# Fitting a nanobody to an ATP synthase subunit

How can one binder satisfy a surface that mixes basic side chains, an aspartate, exposed backbone and aromatic rings? That is the problem posed by a site on the ATP synthase F1 complex delta/epsilon subunit N-terminal domain-containing protein from unclassified Candidatus Saccharibacteria. All structures and binding outcomes here are computed, not measured.

Target sequence: MRPTKTIGVKIYSPSKVYFDGQALTFSAVNDTGPFDILPRHKNFMSLLRPCNIRIRKPDNLEFVLPISRGVLHVKQDKVTVFLDI

Starting nanobody: QVQLVESGGGSVQAGGSLRLSCVASGDISGINIVGWFRQAPGKEREGVAALAIDVDKTYYADSVKGRFTVSLDNAKNTVYLQMNSLKPEDTALYYCAATEYSGVNLLAEEEYDYWGQGTQVTVSA

Modelled complex:
Amino acid sequence: MRPTKTIGVKIYSPSKVYFDGQALTFSAVNDTGPFDILPRHKNFMSLLRPCNIRIRKPDNLEFVLPISRGVLHVKQDKVTVFLDI
Amino acid sequence: QVQLVESGGGSVQAGGSLRLSCVASGDISGINIVGWFRQAPGKEREGVAALAIDVDKTYYADSVKGRFTVSLDNAKNTVYLQMNSLKPEDTALYYCAATEYSGVNLLAEEEYDYWGQGTQVTVSA
């Protein structure tokens, strides 16, 4: 099996972990519009707008989480989203 | 070091097609993102299409969606831009660009470390 580049994604609020796993891509929306986080992404922080977070998993199935707002942090192939529920 | 060489430019009448090639050589094992850019006379260089190799995902400027297609031939280390239904406003110098690490806007030229010298595309009415 060929190695597949992935990113680690954790999405949580003070009370709950909504996702914690590996992903091929992470998609969301900020004030500039829709965007993707891919493997080997530069460091990045952003406030998220209301959107459906979409995560394409290594099995090519999709995880979808509707959110109202959150804070995104990307570093060293790790994506962390803190939700304000 | 990465070298990128574009070819396939030329003159064509509106409605025609061209396929651009970008051959990569040198230390290309780390290249993750390849983009196509264009610059018309007197205008800023703009992103046209991009391919994220690791995840096999493509991105297109709205002005070319449905007309242009980016693809990769791994065996030849070559990225293609198929341009169909060409319009006079597609006239520009077309550049291939590549990088290892992506940012959020793969059609932004500042995301790219390596650049070719360009190939001219001219579309007459």

Numbering runs sequentially along each chain, without an antibody scheme. Each variant is built from the current lead, the best design so far, by substitutions in its binding loops, CDR1 to CDR3.

## 1. S102W

Problem: Ser102 in CDR3 forms backbone-to-backbone hydrogen bonds with target Arg40 and Lys42. Following S102W, how does predicted binding compare with the start?

Solution: It is far worse, and the start remains the lead. No reliable pose emerges, perhaps because tryptophan cannot fit where the backbones meet.

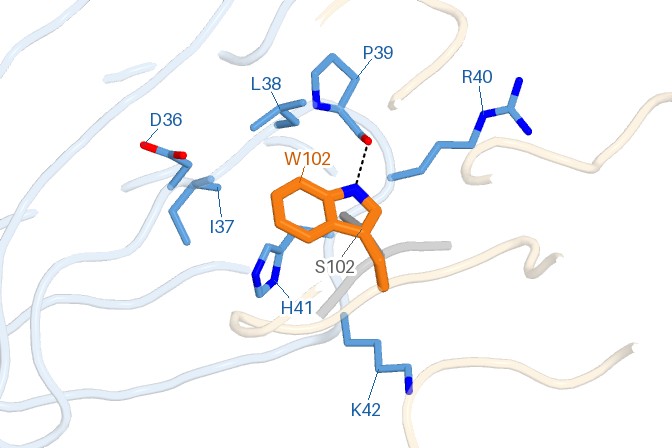
S102W near target Asp36 through Lys42, with the old side chain gray, the new one orange and target residues blue. Each close-up shows one of several predicted models, with close polar atoms joined by dashes; the text counts only contacts that most of the models share.

## 2. V104Y and E111P

Problem: In CDR3, Val104 rests against target Phe35 and Phe44, while Glu111 forms a salt bridge with target Lys42. Gain, loss or no change from V104Y with E111P?

Solution: A predicted loss. Tyr104 keeps both ring contacts and adds a backbone hydrogen bond to target His41, but Pro111 only grazes Lys42. The missing charge pair may outweigh the new bond.

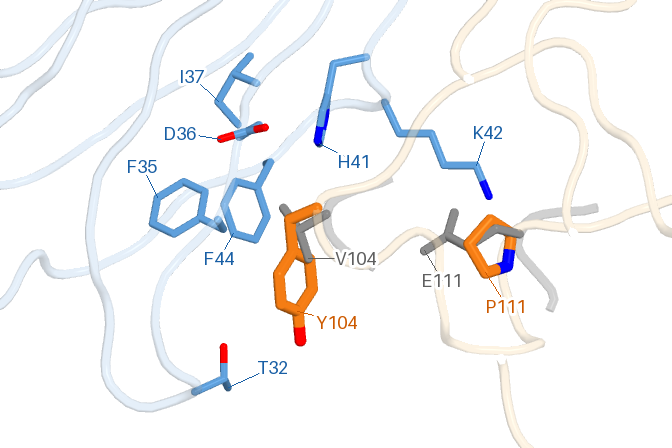
V104Y and E111P with target Phe35, His41, Lys42 and Phe44.

## 3. G30S and Y101L

Problem: The backbone of Gly30 in CDR1 hydrogen-bonds to target Arg40, and Tyr101 in CDR3 lies against target Arg40 and Lys42. Does G30S with Y101L weaken or strengthen the association?

Solution: It strengthens the predicted association, and this variant becomes the lead. Both positions keep their contacts. Binder Ser102 gains packing against target Leu38 and His41 and a hydrogen bond to the Arg40 backbone, while binder Glu100 loses its Arg40 salt bridge. CDR3 may sit more snugly, though either substitution could be responsible.

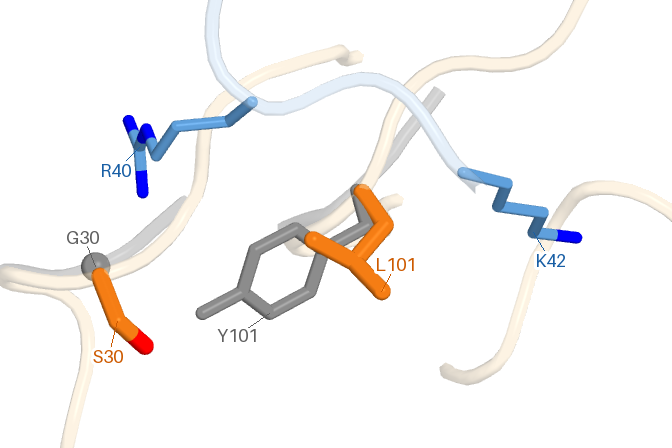
G30S and Y101L with target Arg40 and Lys42.

## 4. E111Y

Problem: Binder Glu111 pairs with target Lys42. Could E111Y cost the binder some of its grip?

Solution: Yes, the predicted grip loosens sharply, with no dependable pose. Neutral tyrosine cannot replace the salt bridge, which probably helps anchor CDR3.

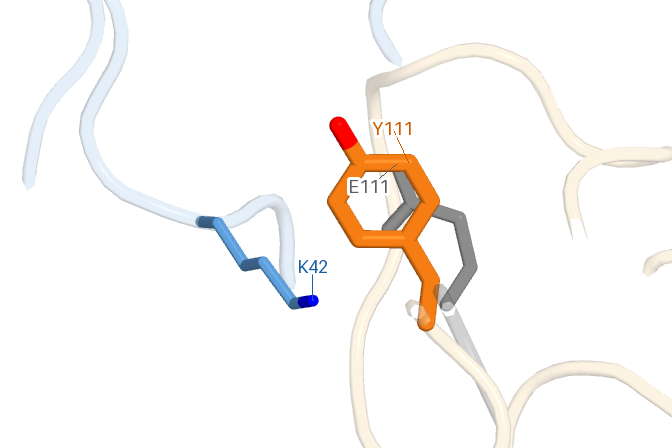
E111Y laid onto the earlier design's pose, beside target Lys42.

## 5. I28H and Y59L

Problem: Ile28 in CDR1 makes no lasting target contact. Tyr59 in CDR2 touches target Asp36 and Leu38 and hydrogen-bonds to the aspartate. Following I28H and Y59L, how does the variant compare with the current lead?

Solution: It is predicted to bind far worse. Neither new residue engages the target, and binder Ser102 loses its Leu38 contact. Losing tyrosine's reach and hydroxyl is a likely cause, although His28 could act indirectly.

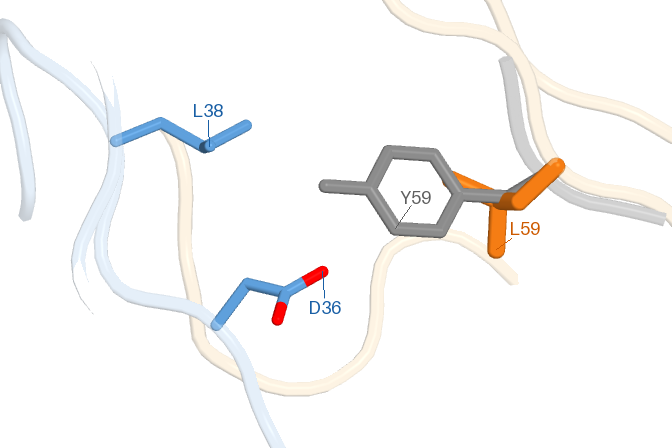
Y59L with target Asp36 and Leu38.

## 6. D54Y and S102Q

Problem: Asp54 in CDR2 forms salt bridges with target Arg2 and Arg40 and touches Lys5. Binder Ser102 contacts target Leu38 and Arg40 through Lys42. Gain, loss or no change from D54Y with S102Q?

Solution: A modelled loss. Tyr54 meets Lys5 and Arg40 without pairing charges. Gln102 adds hydrogen bonds to the target backbone at Asp36 and Leu38, but binder Asn32 and Val104 lose packing against target Arg40 and Phe35, respectively. The larger residues may displace their neighbors.

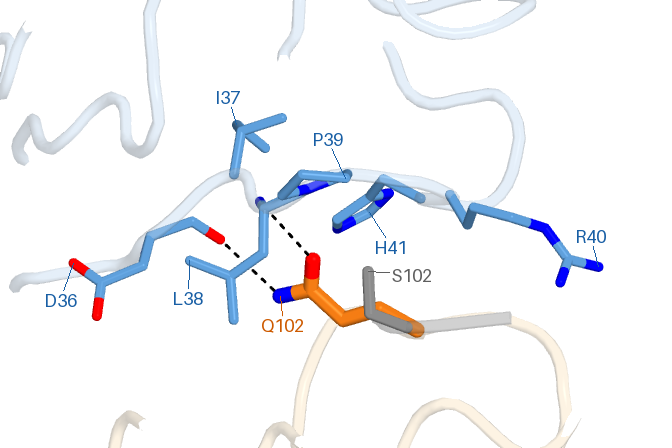
S102Q with target Asp36 through His41.

## 7. D54E

Problem: Binder Asp54 pairs with target Arg2 and Arg40. Does D54E weaken or strengthen the association?

Solution: Neither, by prediction, so the lead stands. Glu54 touches target Lys5 but loses both salt bridges, while binder Glu100 gains a backbone hydrogen bond to Arg40. Those bridges seem dispensable, at least while a negative charge remains nearby.

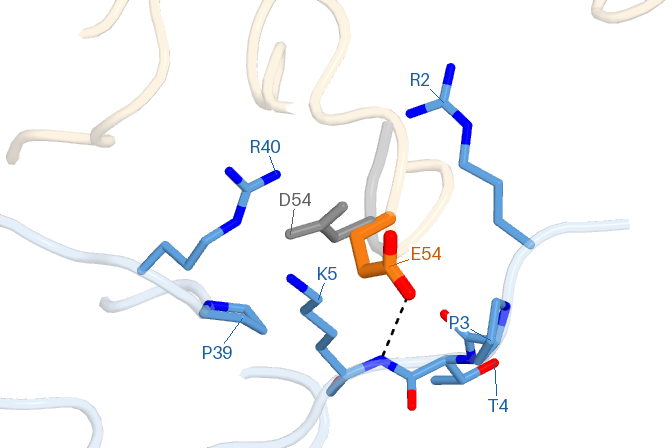
D54E with target Arg2, Lys5 and Arg40.

## 8. D54P and E110M

Problem: Binder Asp54 sits among target Arg2, Lys5 and Arg40, and Glu110 in CDR3 brushes target Lys42. Could D54P with E110M cost some grip?

Solution: Yes, the modelled grip loosens. Pro54 only skims target Pro3 through Lys5, Met110 holds no contact, and binder Tyr59 leaves target Leu38. Removing two acids near a basic surface plausibly reduces attraction.

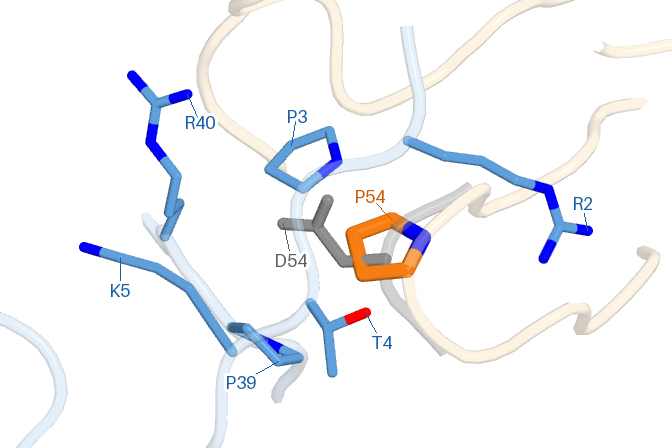
D54P with target Arg2 through Lys5, Pro39 and Arg40.

## 9. S102T and L106I

Problem: Binder Ser102 bonds to the target backbone and touches target Leu38 and His41. Leu106 in CDR3 just reaches Leu38. Following S102T and L106I, how does binding compare with the current lead's?

Solution: Predicted binding is comparable, and neither substitution is kept. Thr102 preserves the backbone pairing but loses the Leu38 contact and the extra bond to target Arg40. Ile106 stays peripheral. Threonine seems small enough to be tolerated in this combination.

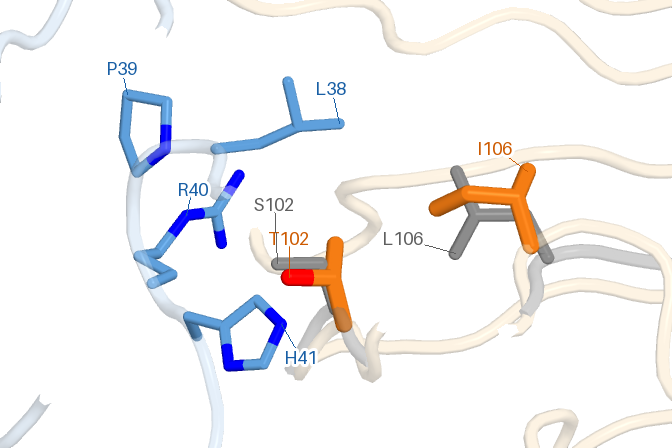
S102T and L106I with target Leu38 through His41.

## 10. N32L and D54W

Problem: Asn32 in CDR1 hydrogen-bonds to the backbone of target Pro39 and touches Arg40. Binder Asp54 pairs with target Arg2 and Arg40. Gain, loss or no change from N32L with D54W?

Solution: A large predicted loss. Leu32 hardly reaches the target, Trp54 lies against target Arg2, Lys5 and Arg40 without salt bridges, and binder Leu101 loses its Arg40 contact. Hydrophobic replacements probably suit this polar patch poorly.

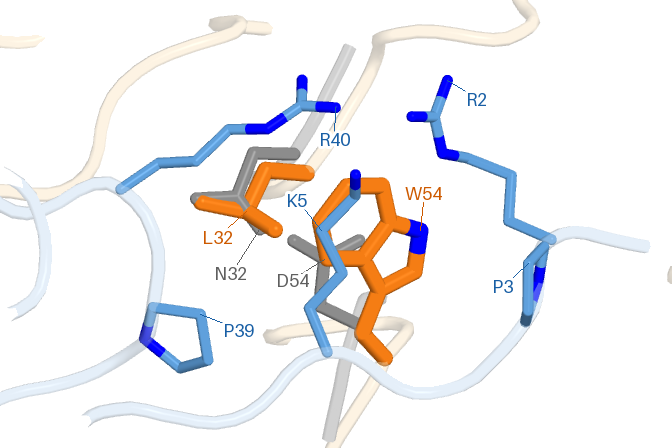
N32L and D54W with target Arg2, Lys5, Pro39 and Arg40.

## 11. S30G and V104F

Problem: The backbone of binder Ser30 bonds to target Arg40, and binder Val104 meets target Phe35 and Phe44. Does S30G with V104F weaken or strengthen the association?

Solution: It weakens the computed association. Both positions keep their contacts and Phe104 adds target Thr32, so the contacts offer no clear explanation. Glycine's flexibility or the ring's bulk could be responsible.

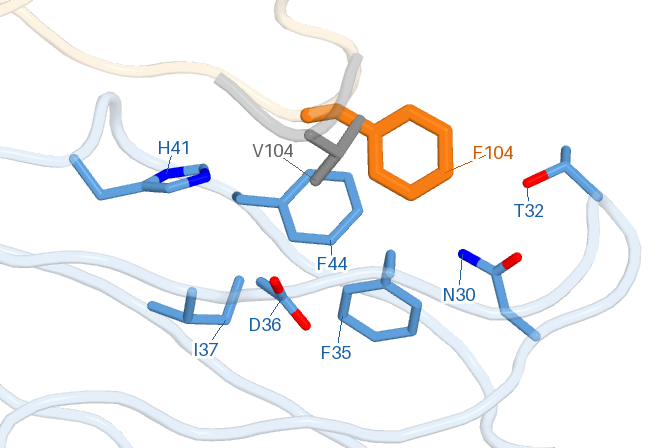
V104F with target Thr32, Phe35 and Phe44.

## 12. E100D and E111W

Problem: In CDR3, Glu100 grazes target Arg40 and Glu111 pairs with target Lys42. Could E100D with E111W cost some grip?

Solution: Yes, the predicted grip loosens greatly. Asp100 remains marginal, and Trp111 merely leans on Lys42. Binder Asn32 loses its bond to target Pro39, and binder Val55 leaves target Thr25. As with E111Y, the lost salt bridge is the likeliest cause.

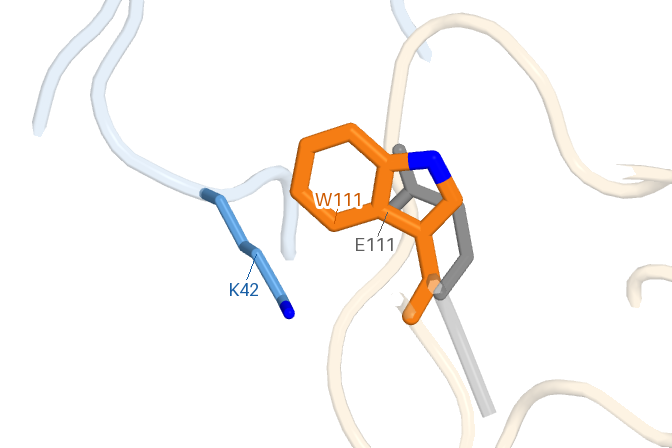
E111W with target Lys42.

## 13. V55I and Y59N

Problem: In CDR2, Val55 nestles against target Leu24, Thr25 and Pro39, with a backbone bond to Arg56, while Tyr59 engages target Asp36 and Leu38. Following V55I and Y59N, how does the variant compare with the current lead?

Solution: It is expected to bind worse. Ile55 retains only Pro39, and Asn59 has no stable contact. Isoleucine may be too large for its niche, asparagine too short, or both.

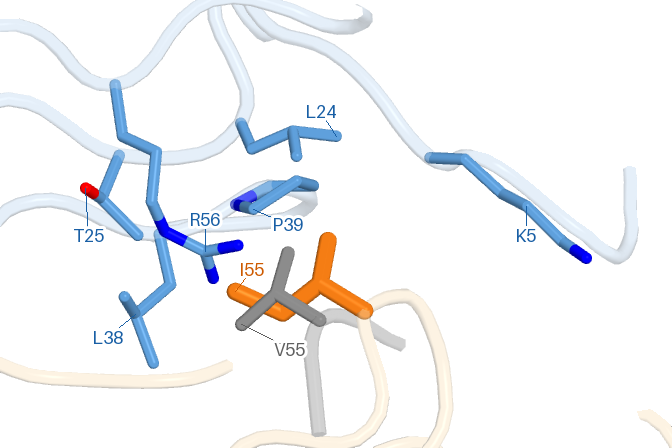
V55I with target Leu24, Thr25, Pro39 and Arg56.

## 14. S29D and V104I

Problem: The backbone of Ser29 in CDR1 bonds to target Arg2, and binder Val104 touches target Phe35 and Phe44. Gain, loss or no change from S29D with V104I?

Solution: A predicted gain, and both substitutions enter the lead. The contact partners are unchanged. Aspartate may add attraction to the basic surface, or isoleucine may fill the space beside the rings better.

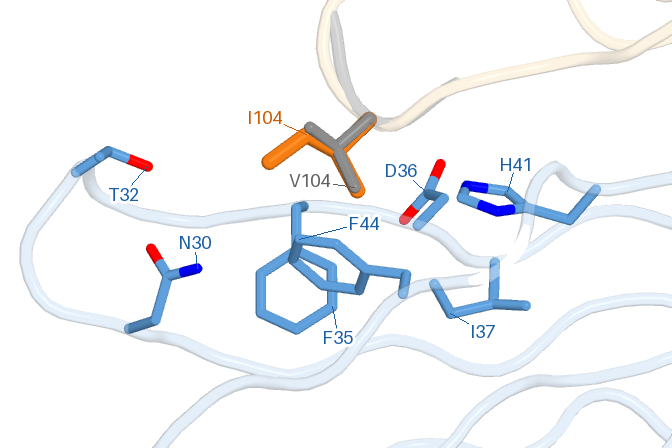
V104I with target Phe35 and Phe44.

## 15. I31V and S102F

Problem: Ile31 in CDR1 makes backbone bonds to target Arg2 and Arg40, and binder Ser102 pairs with the target backbone at Arg40 and Lys42. Does I31V with S102F weaken or strengthen the association?

Solution: It greatly weakens the predicted association, leaving no trustworthy pose. The resemblance to S102W suggests crowding at binder position 102, though I31V may contribute.

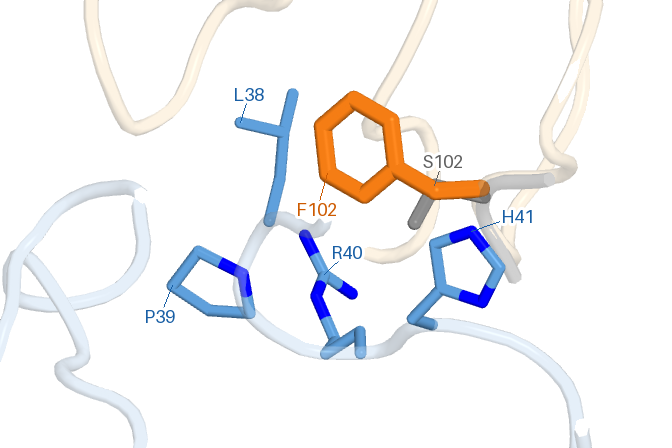
S102F with target Leu38 through His41.

## 16. L106I

Problem: Binder Leu106 makes only glancing contact with target Leu38. Could L106I alone cost some grip?

Solution: No, the predicted grip tightens, and this variant becomes the lead. Ile106 still just brushes Leu38, but binder Ser102 gains a hydrogen bond to the backbone of target Pro39. The benefit may come through loop shape. In variant 9, S102T or the different background may have masked it.

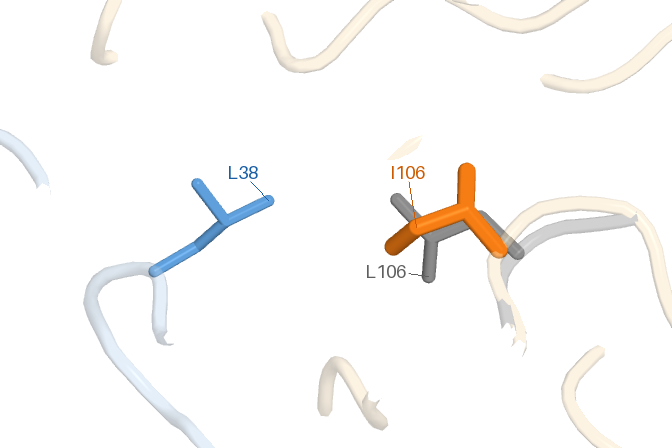
L106I with target Leu38.

## What this target wants

The best design is variant 16, carrying S29D, G30S, Y101L, V104I and L106I. It is predicted to bind far better than the start, with a confidently modelled interface.

Final sequence: QVQLVESGGGSVQAGGSLRLSCVASGDIDSINIVGWFRQAPGKEREGVAALAIDVDKTYYADSVKGRFTVSLDNAKNTVYLQMNSLKPEDTALYYCAATELSGINILAEEEYDYWGQGTQVTVSA

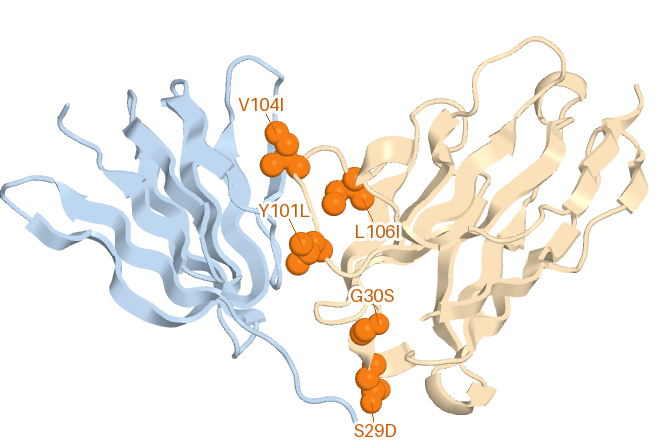
The final complex, with the target pale blue, the binder pale orange and side chains that differ from the start as orange spheres.

In CDR3, the predictions favor a small serine at 102 against the target's Leu38 to Lys42 loop, and glutamate at 111 opposite Lys42. They also favor aliphatic residues: Leu101 beside target Arg40, Ile104 against target Phe35 and Phe44, and Ile106 at the edge. Of these three, only Ile106 is tested alone.

In CDR1 and CDR2, the favored design bonds to target Arg2 and Arg40 through the backbone of binder residues 29 to 31, and to target Pro39 through Asn32. It keeps an acid at 54, a compact valine at 55, and tyrosine at 59 reaching target Asp36.

The predictions argue most clearly against aromatic residues at binder positions 102 and 111. Paired substitutions, which are weaker evidence, also discourage rings at 104, loss of charge at 54 and shorter side chains at 59.